The starting design is a 79-residue minibinder with three helices, set against a DUF4314 domain-containing protein from Eubacteriales.

Target sequence: MIKAEKLQTLQIQYPFGSRIELLQMDDPTSPLVGTKGTIIGVDDIGDILVDWDNGSFLNVVLEVDRIRKNSE

Starting design: SKEIRELVELFKIKRDQLFEIIKKVDLDEDDVIELKLKLRSFDYVINPLEKGKEPHEQHFNEVLEAIKEIDRLIYENFN

Computed backbone of the complex, before any changes:
């Protein structure tokens, strides 16, 4: 069970509208590594909701996927 | 078709059940990760089926296996 404090921390770290870049995702339909996206939220189980520039909305599972924040 | 719509509704129910299991049940870290990856596969089966398209075989198989795990977890944690 994820705690509300951890969710709040994730929302601060990954705020709506932030630009990110995909570094690693092991899924047959994942965007290519290097694809950029925009954060649209953190769900109640701590996954990151993303609107990827290629049109995908595949969630980021922070425990296994890798992303980095971009200033752009 | 009616059969596809009924299947999609079942998958949506199971997806919602899985989300609540991950949120509420005290699972170890490895189990949480595995279930989160299965949860992601539900949307990648539901969305194409609603559009009359075929989902990726790996996602479809993961959804079928996830339904068995969901039913087991409900029985074990809410029985």
């Amino acid at each position: 069970m994820i705690k509300a404090e951890k969710l709040q921390t994730l929302q601060i770290q990954y705020p709506f509208g932030s630009r990110i870049e995909l570094l690693q995702m092991d899924d047959p339909t994942s965007p290519l590594v290097g694809t950029k996206g925009t954060i649209i939220g953190v769900d109640d189980i701590g996954d990151i909701l993303v609107d990827w520039d290629n049109g995908s909305f595949l969630n980021v599972v922070l425990e296994v996927d890798r992303i980095r924040k971009n200033s752009e | 078709s009616k059969e596809i719509r009924e299947l999609v509704e079942l998958f949506k129910i199971k997806r919602d059940q899985l989300f609540e299991i991950i949120k509420k049940v005290d699972l170890d870290e490895d189990d949480v990760i595995e279930l989160k990856l299965k949860l992601r596969s539900f949307d990648y089966v539901i969305n194409p089926l609603e559009k009359g398209k075929e989902p990726h075989e790996q996602h479809f198989n993961e959804v079928l296996e996830a339904i068995k795990e969901i039913d087991r977890l409900i029985y074990e944690n809410f029985n």

Every structure and outcome here reflects how a predictive model sees the interface, and none comes from an experiment.

The site is mostly loops, with acidic residues scattered among hydrophobic ones. From binder helix 1, F19, I22 and K23 cover the target's D43, D44 and I45. Helix 2 supplies K36, which forms salt bridges with target D47 and E63, and R40, which pairs with target D65, while its Y44 rests on target L58. Binder H56, Q58 and H59, in and just before helix 3, meet the target loop from D27 to T29. Each new design is made from the best so far, the incumbent, and compared with it.

F19W, in binder helix 1, ranks lower than the starting design. Tryptophan lies against target D43, D44 and I45 just as phenylalanine does, so the larger ring finds no new partner. Meanwhile binder R40 loses its contact with target M25, which suggests that the extra bulk shifts the fit elsewhere.

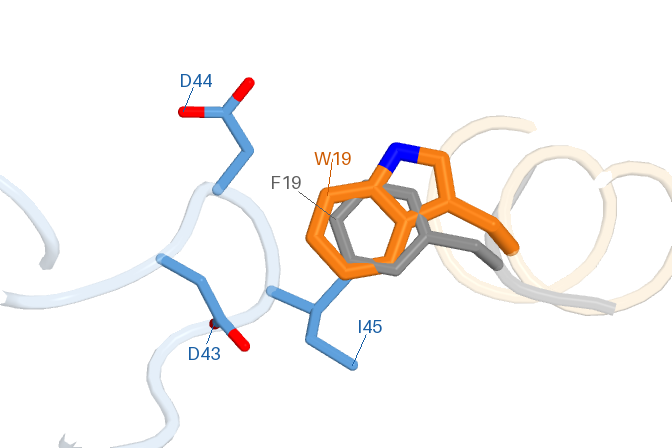
F19W beside target D43, D44 and I45, with the old side chain gray, the new one orange and target residues blue. Only one of the repeated predictions is pictured each time, with dashes for its possible hydrogen bonds; the text goes by what most predictions agree on, which may be fewer bonds.

F19E is predicted to destabilize the complex. The ring's packing disappears, and a negative charge now sits near target D44. Binder K23 picks up contacts with target M1 and I45, but these apparently cannot offset the lost surface and likely repulsion.

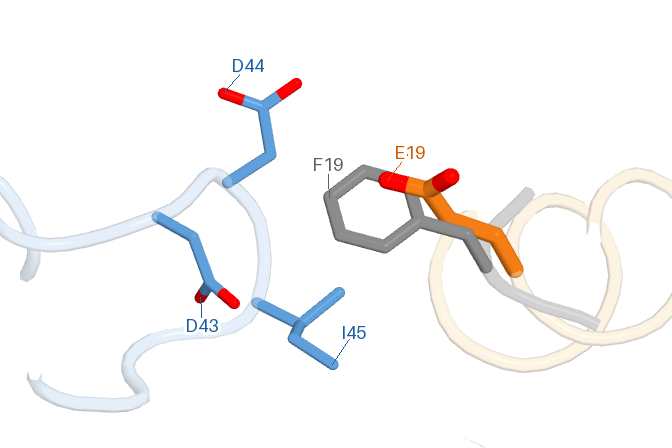
F19E with target D43, D44 and I45.

With F19I, the design underperforms in silico. Isoleucine is hydrophobic, but it is shorter than phenylalanine and only grazes target I45. Taken together, the three substitutions suggest that this position needs the reach and flat shape of a ring, without the bulk of tryptophan. F19 stays.

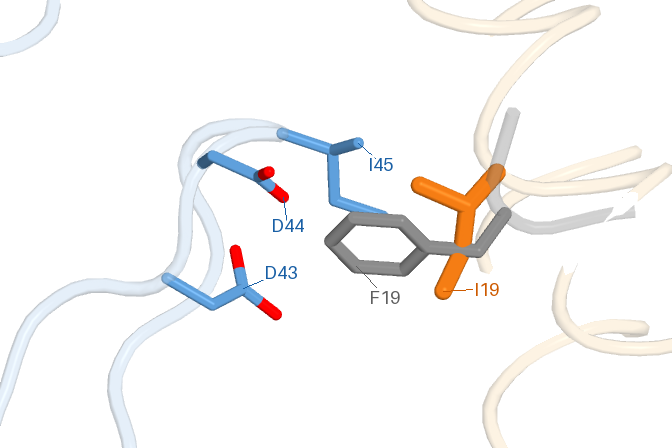
F19I with target D43, D44 and I45.

L37Y, in helix 2, is expected to hurt. Leucine lightly brushes target V61 and V64, whereas tyrosine settles against V64 alone. The contacts do not explain the decline, though they show that firmer packing on one residue need not improve the whole design.

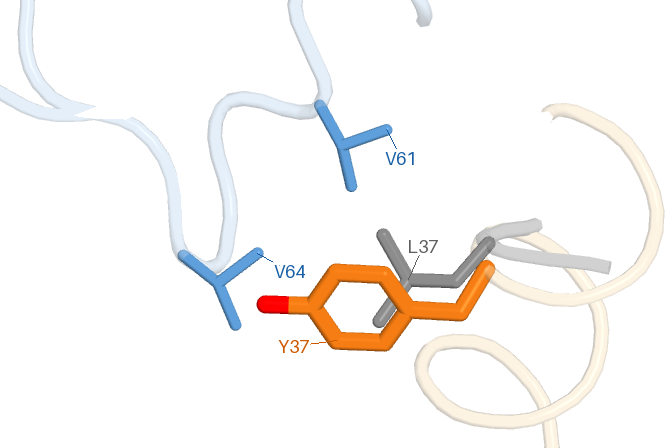
L37Y near target V61 and V64.

R40Q, also in helix 2, ranks below the incumbent. Arginine does several jobs here: it lies along target M25 and L58, hydrogen bonds to the backbone of N59 and forms a salt bridge with D65. Glutamine keeps the backbone bond and touches target V61, but gives up the charge pair and the original packing, which probably accounts for the result.

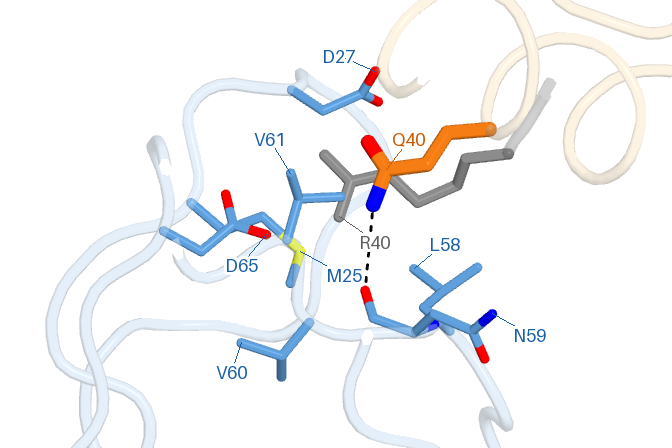
R40Q among target M25, L58, N59, V61 and D65.

I22L, in helix 1, is predicted to stabilize the complex, and this design becomes the incumbent. Both isomers pack against target I45, and the new contact appears elsewhere, between binder Y44 and target T29. Leucine branches farther from the backbone and generally suits a helix better, so it may let the binder seat more comfortably while presenting the same chemistry.

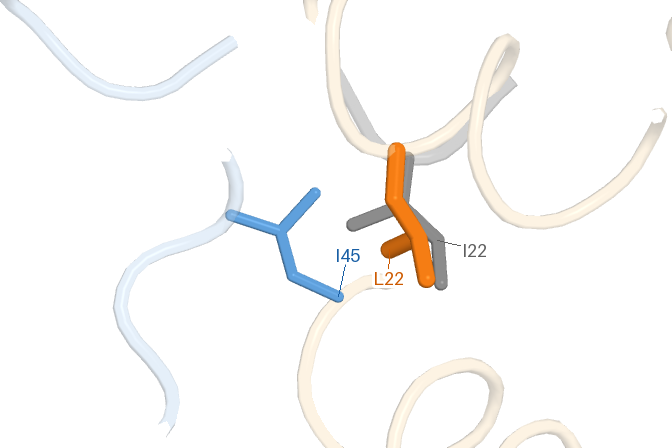
I22L beside target I45.

H59N, in helix 3, underperforms the new incumbent in silico. Histidine hydrogen bonds to target D27 and rests against P28 and T29, while asparagine makes only glancing contact with D27 and T29. An amide can also donate a hydrogen bond, but this smaller side chain seems unable to span the gap.

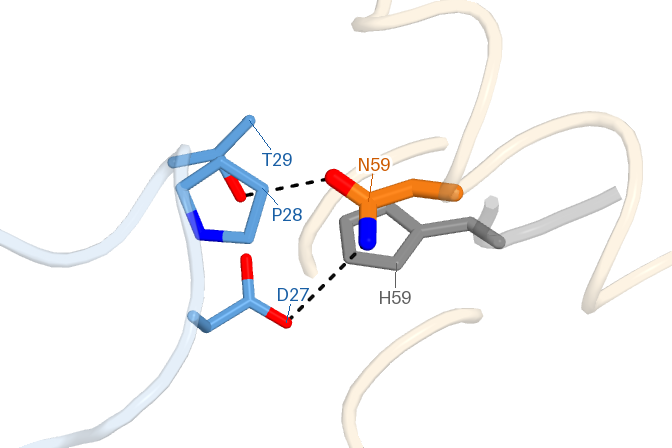
H59N at the target loop of D27, P28 and T29.

The helix 2 substitution V32S is expected to hurt. Valine only skims target E63, and serine has no lasting contact with the target. Binder K36, one turn along the helix, also stops packing against E63. The valine may therefore matter as a support that keeps the lysine in position.

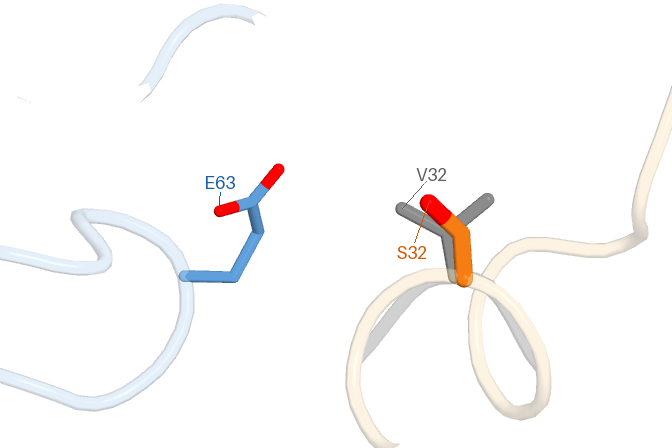
V32S near target E63.

R40K ranks lower. Lysine retains the salt bridge to target D65 and the bond to the N59 backbone, and it packs against N59. It lacks arginine's contacts with target M25 and L58, as well as the salt bridge to D27 seen in this incumbent. Binder L37, Y44 and H59 lose packing too. Since neither glutamine nor lysine matches it, arginine's length and broad guanidinium group appear to count along with its charge.

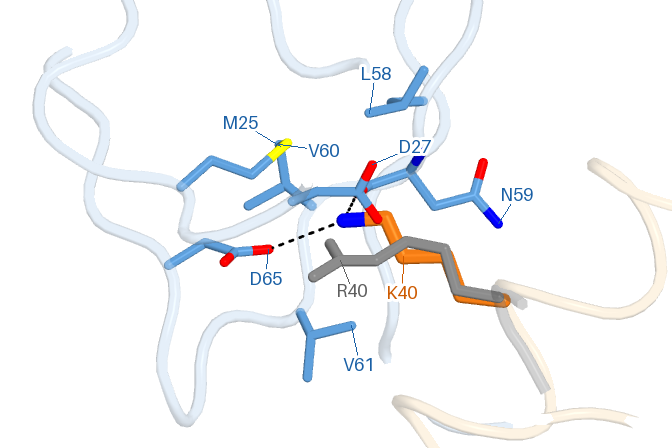
R40K among target M25, D27, L58, N59 and D65.

L39D, in helix 2, is predicted to destabilize the complex severely. Leucine makes just a light contact with target I45, but the aspartate variant cannot be placed on the target with confidence, so its contacts cannot be interpreted. A carboxylate may be poorly tolerated near I45 and its acidic neighbors, or the leucine may be needed for the binder's own fold.

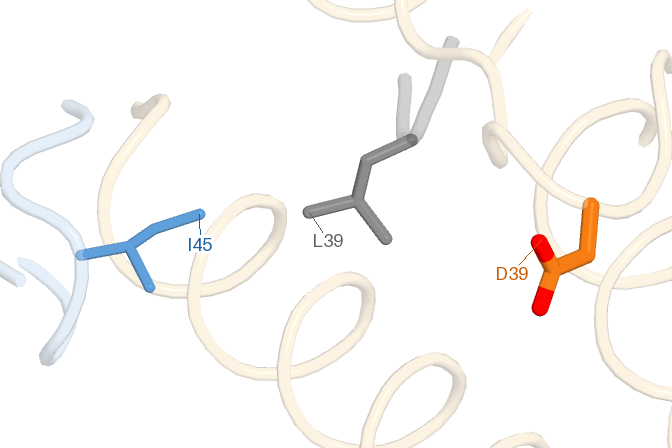
L39D near target I45, with the variant laid onto the earlier design's pose.

Y44Q, in helix 2, outperforms the incumbent in silico by a wide margin. Tyrosine packs against target T29 and L58. Glutamine keeps the L58 contact and forms a hydrogen bond with T29. A slimmer, flexible side chain plausibly suits this mixed patch, offering methylene groups to the leucine and an amide to the threonine. The incumbent now carries I22L+Y44Q.

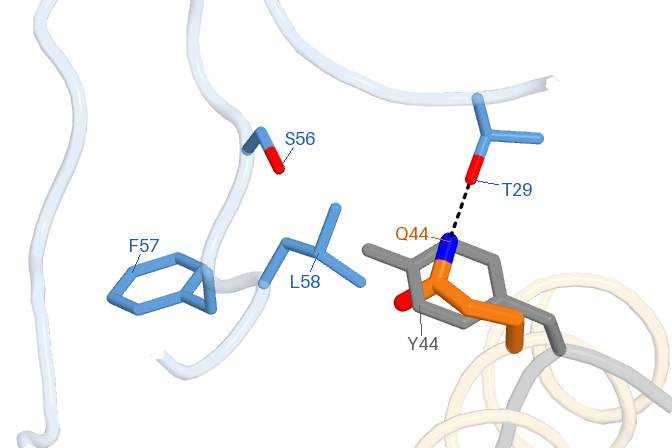
Y44Q with target T29, S56, F57 and L58.

D43E, in the binder's helix 2, ranks far lower. The aspartate has no persistent partner on the target. Glutamate, one methylene longer, gains a hydrogen bond to target N59 but brings its charge close to the target's own D43. Other helix 2 residues gain contacts with target F57 and N59, while binder L22, V25 and H56 lose theirs with target I45, M1 and P28, respectively. Repulsion may be pushing the binder into a poorer position.

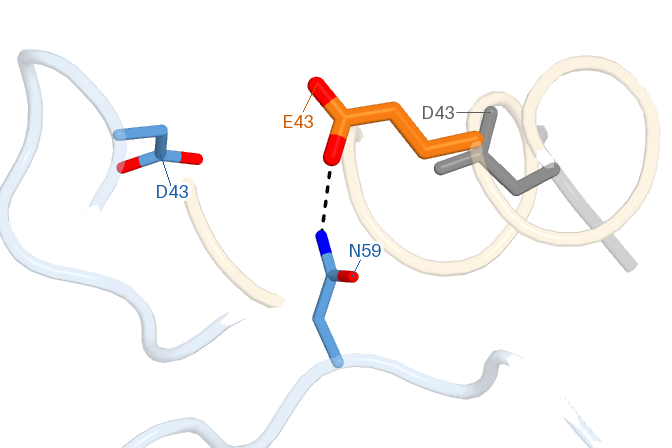
Binder D43E with target D43 and N59.

K24F, in helix 1, ranks about level with the incumbent and is not carried forward. Lysine and phenylalanine each make only marginal contact with target M1. An added hydrophobic group seems to offer little where it has so little surface to cover.

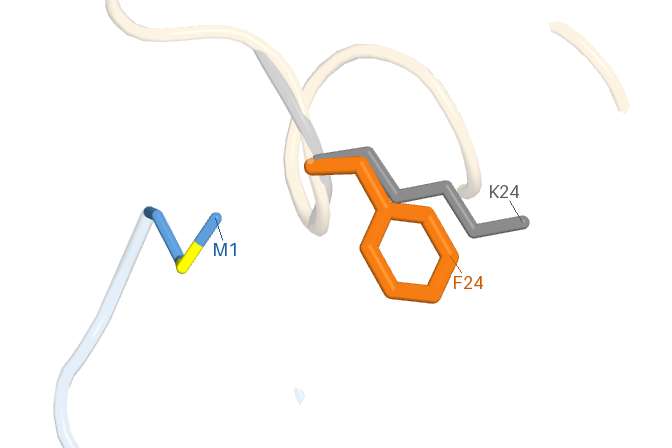
K24F near target M1.

H59N, now made on the I22L+Y44Q background, is expected to hurt greatly. Histidine's hold on target D27, P28 and T29 is gone, and asparagine finds no stable contact. Helix 2 gains some packing, but binder L22 leaves target I45 and binder K23 loses its packing and salt bridge with target D44. These distant changes suggest that H59 helps set the orientation of the whole binder.

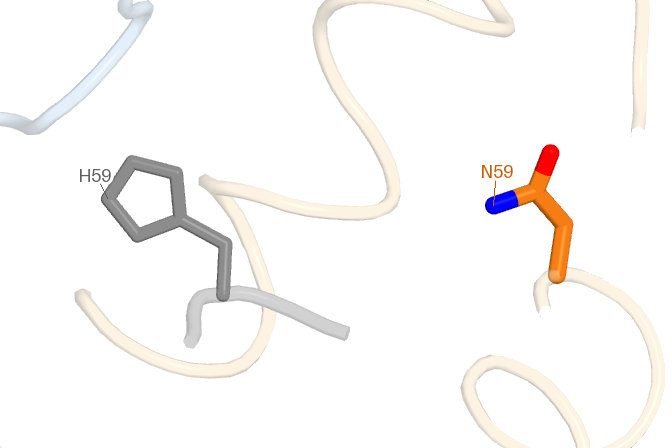
H59N with the old binder laid onto the new pose and no target residue close enough to be drawn.

R5K, early in helix 1, leaves the ranking essentially unchanged, and the incumbent stays. Neither side chain engages the target steadily, and both are positive. Compare R40K, where the same exchange removes contacts: how conservative a substitution is depends on where it sits.

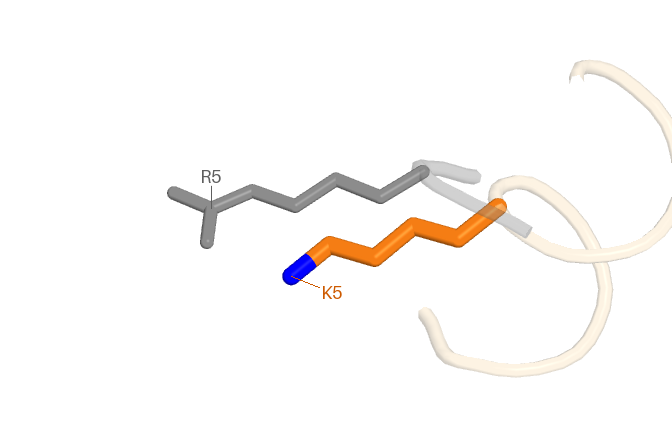
R5K, with no target residue close enough to be drawn.

N47K, in helix 2, is predicted to destabilize the complex strongly. Asparagine has no regular contact with the target, whereas lysine packs against target F57. That added contact does not explain so large a decline, but the result cautions against assuming that an acidic target welcomes positive charge everywhere.

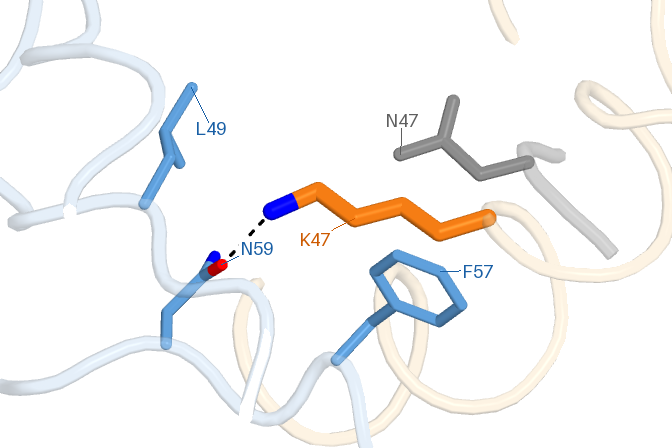
N47K with target L49, F57 and N59, the old binder laid onto the new pose.

The best design overall is I22L+Y44Q. It ranks far higher than the starting design, and its interface is predicted with confidence.

Final design: SKEIRELVELFKIKRDQLFEILKKVDLDEDDVIELKLKLRSFDQVINPLEKGKEPHEQHFNEVLEAIKEIDRLIYENFN

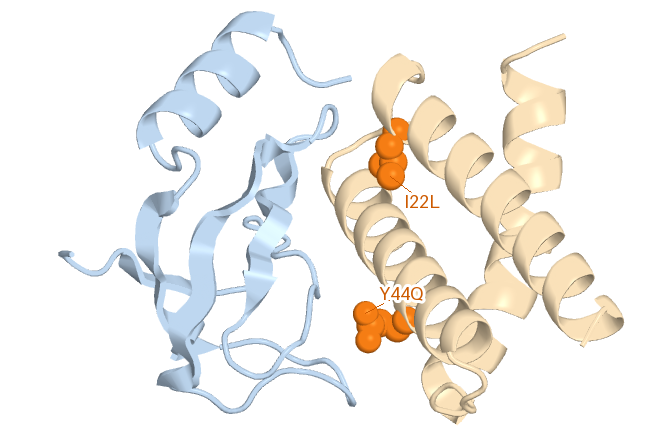
The whole final complex, with the target pale blue, the binder pale orange and the side chains that differ from the start as orange spheres.

The predictions favor a binder that holds three neighboring parts of this target at once. At the target's D43 to I45 segment, they prefer phenylalanine at binder position 19 and leucine at 22. Alongside these, binder K23 pairs with target D44, and the backbone of binder V25 bonds to that of target M1. In the middle of the site, they favor arginine at binder position 40, which combines packing, a backbone hydrogen bond and salt bridges to target D27 and D65. Binder K36 links target D47 and E63, although it is never substituted, so its importance is inferred from contacts alone. At the target's D27 to T29 loop, they favor polar side chains that can both pack and hydrogen bond: glutamine at binder position 44 and histidine at 59.

The predictions also favor keeping the aliphatic binder residues V32, L37 and L39, even where their contacts look minor. They disfavor glutamate at binder positions 19 and 43, where it approaches target aspartates, as well as aspartate at 39, lysine at 47 and shorter replacements at 40 and 59. In these models, the target is best served by side chains whose length, shape and charge fit their own patch while leaving the rest of the interface in place.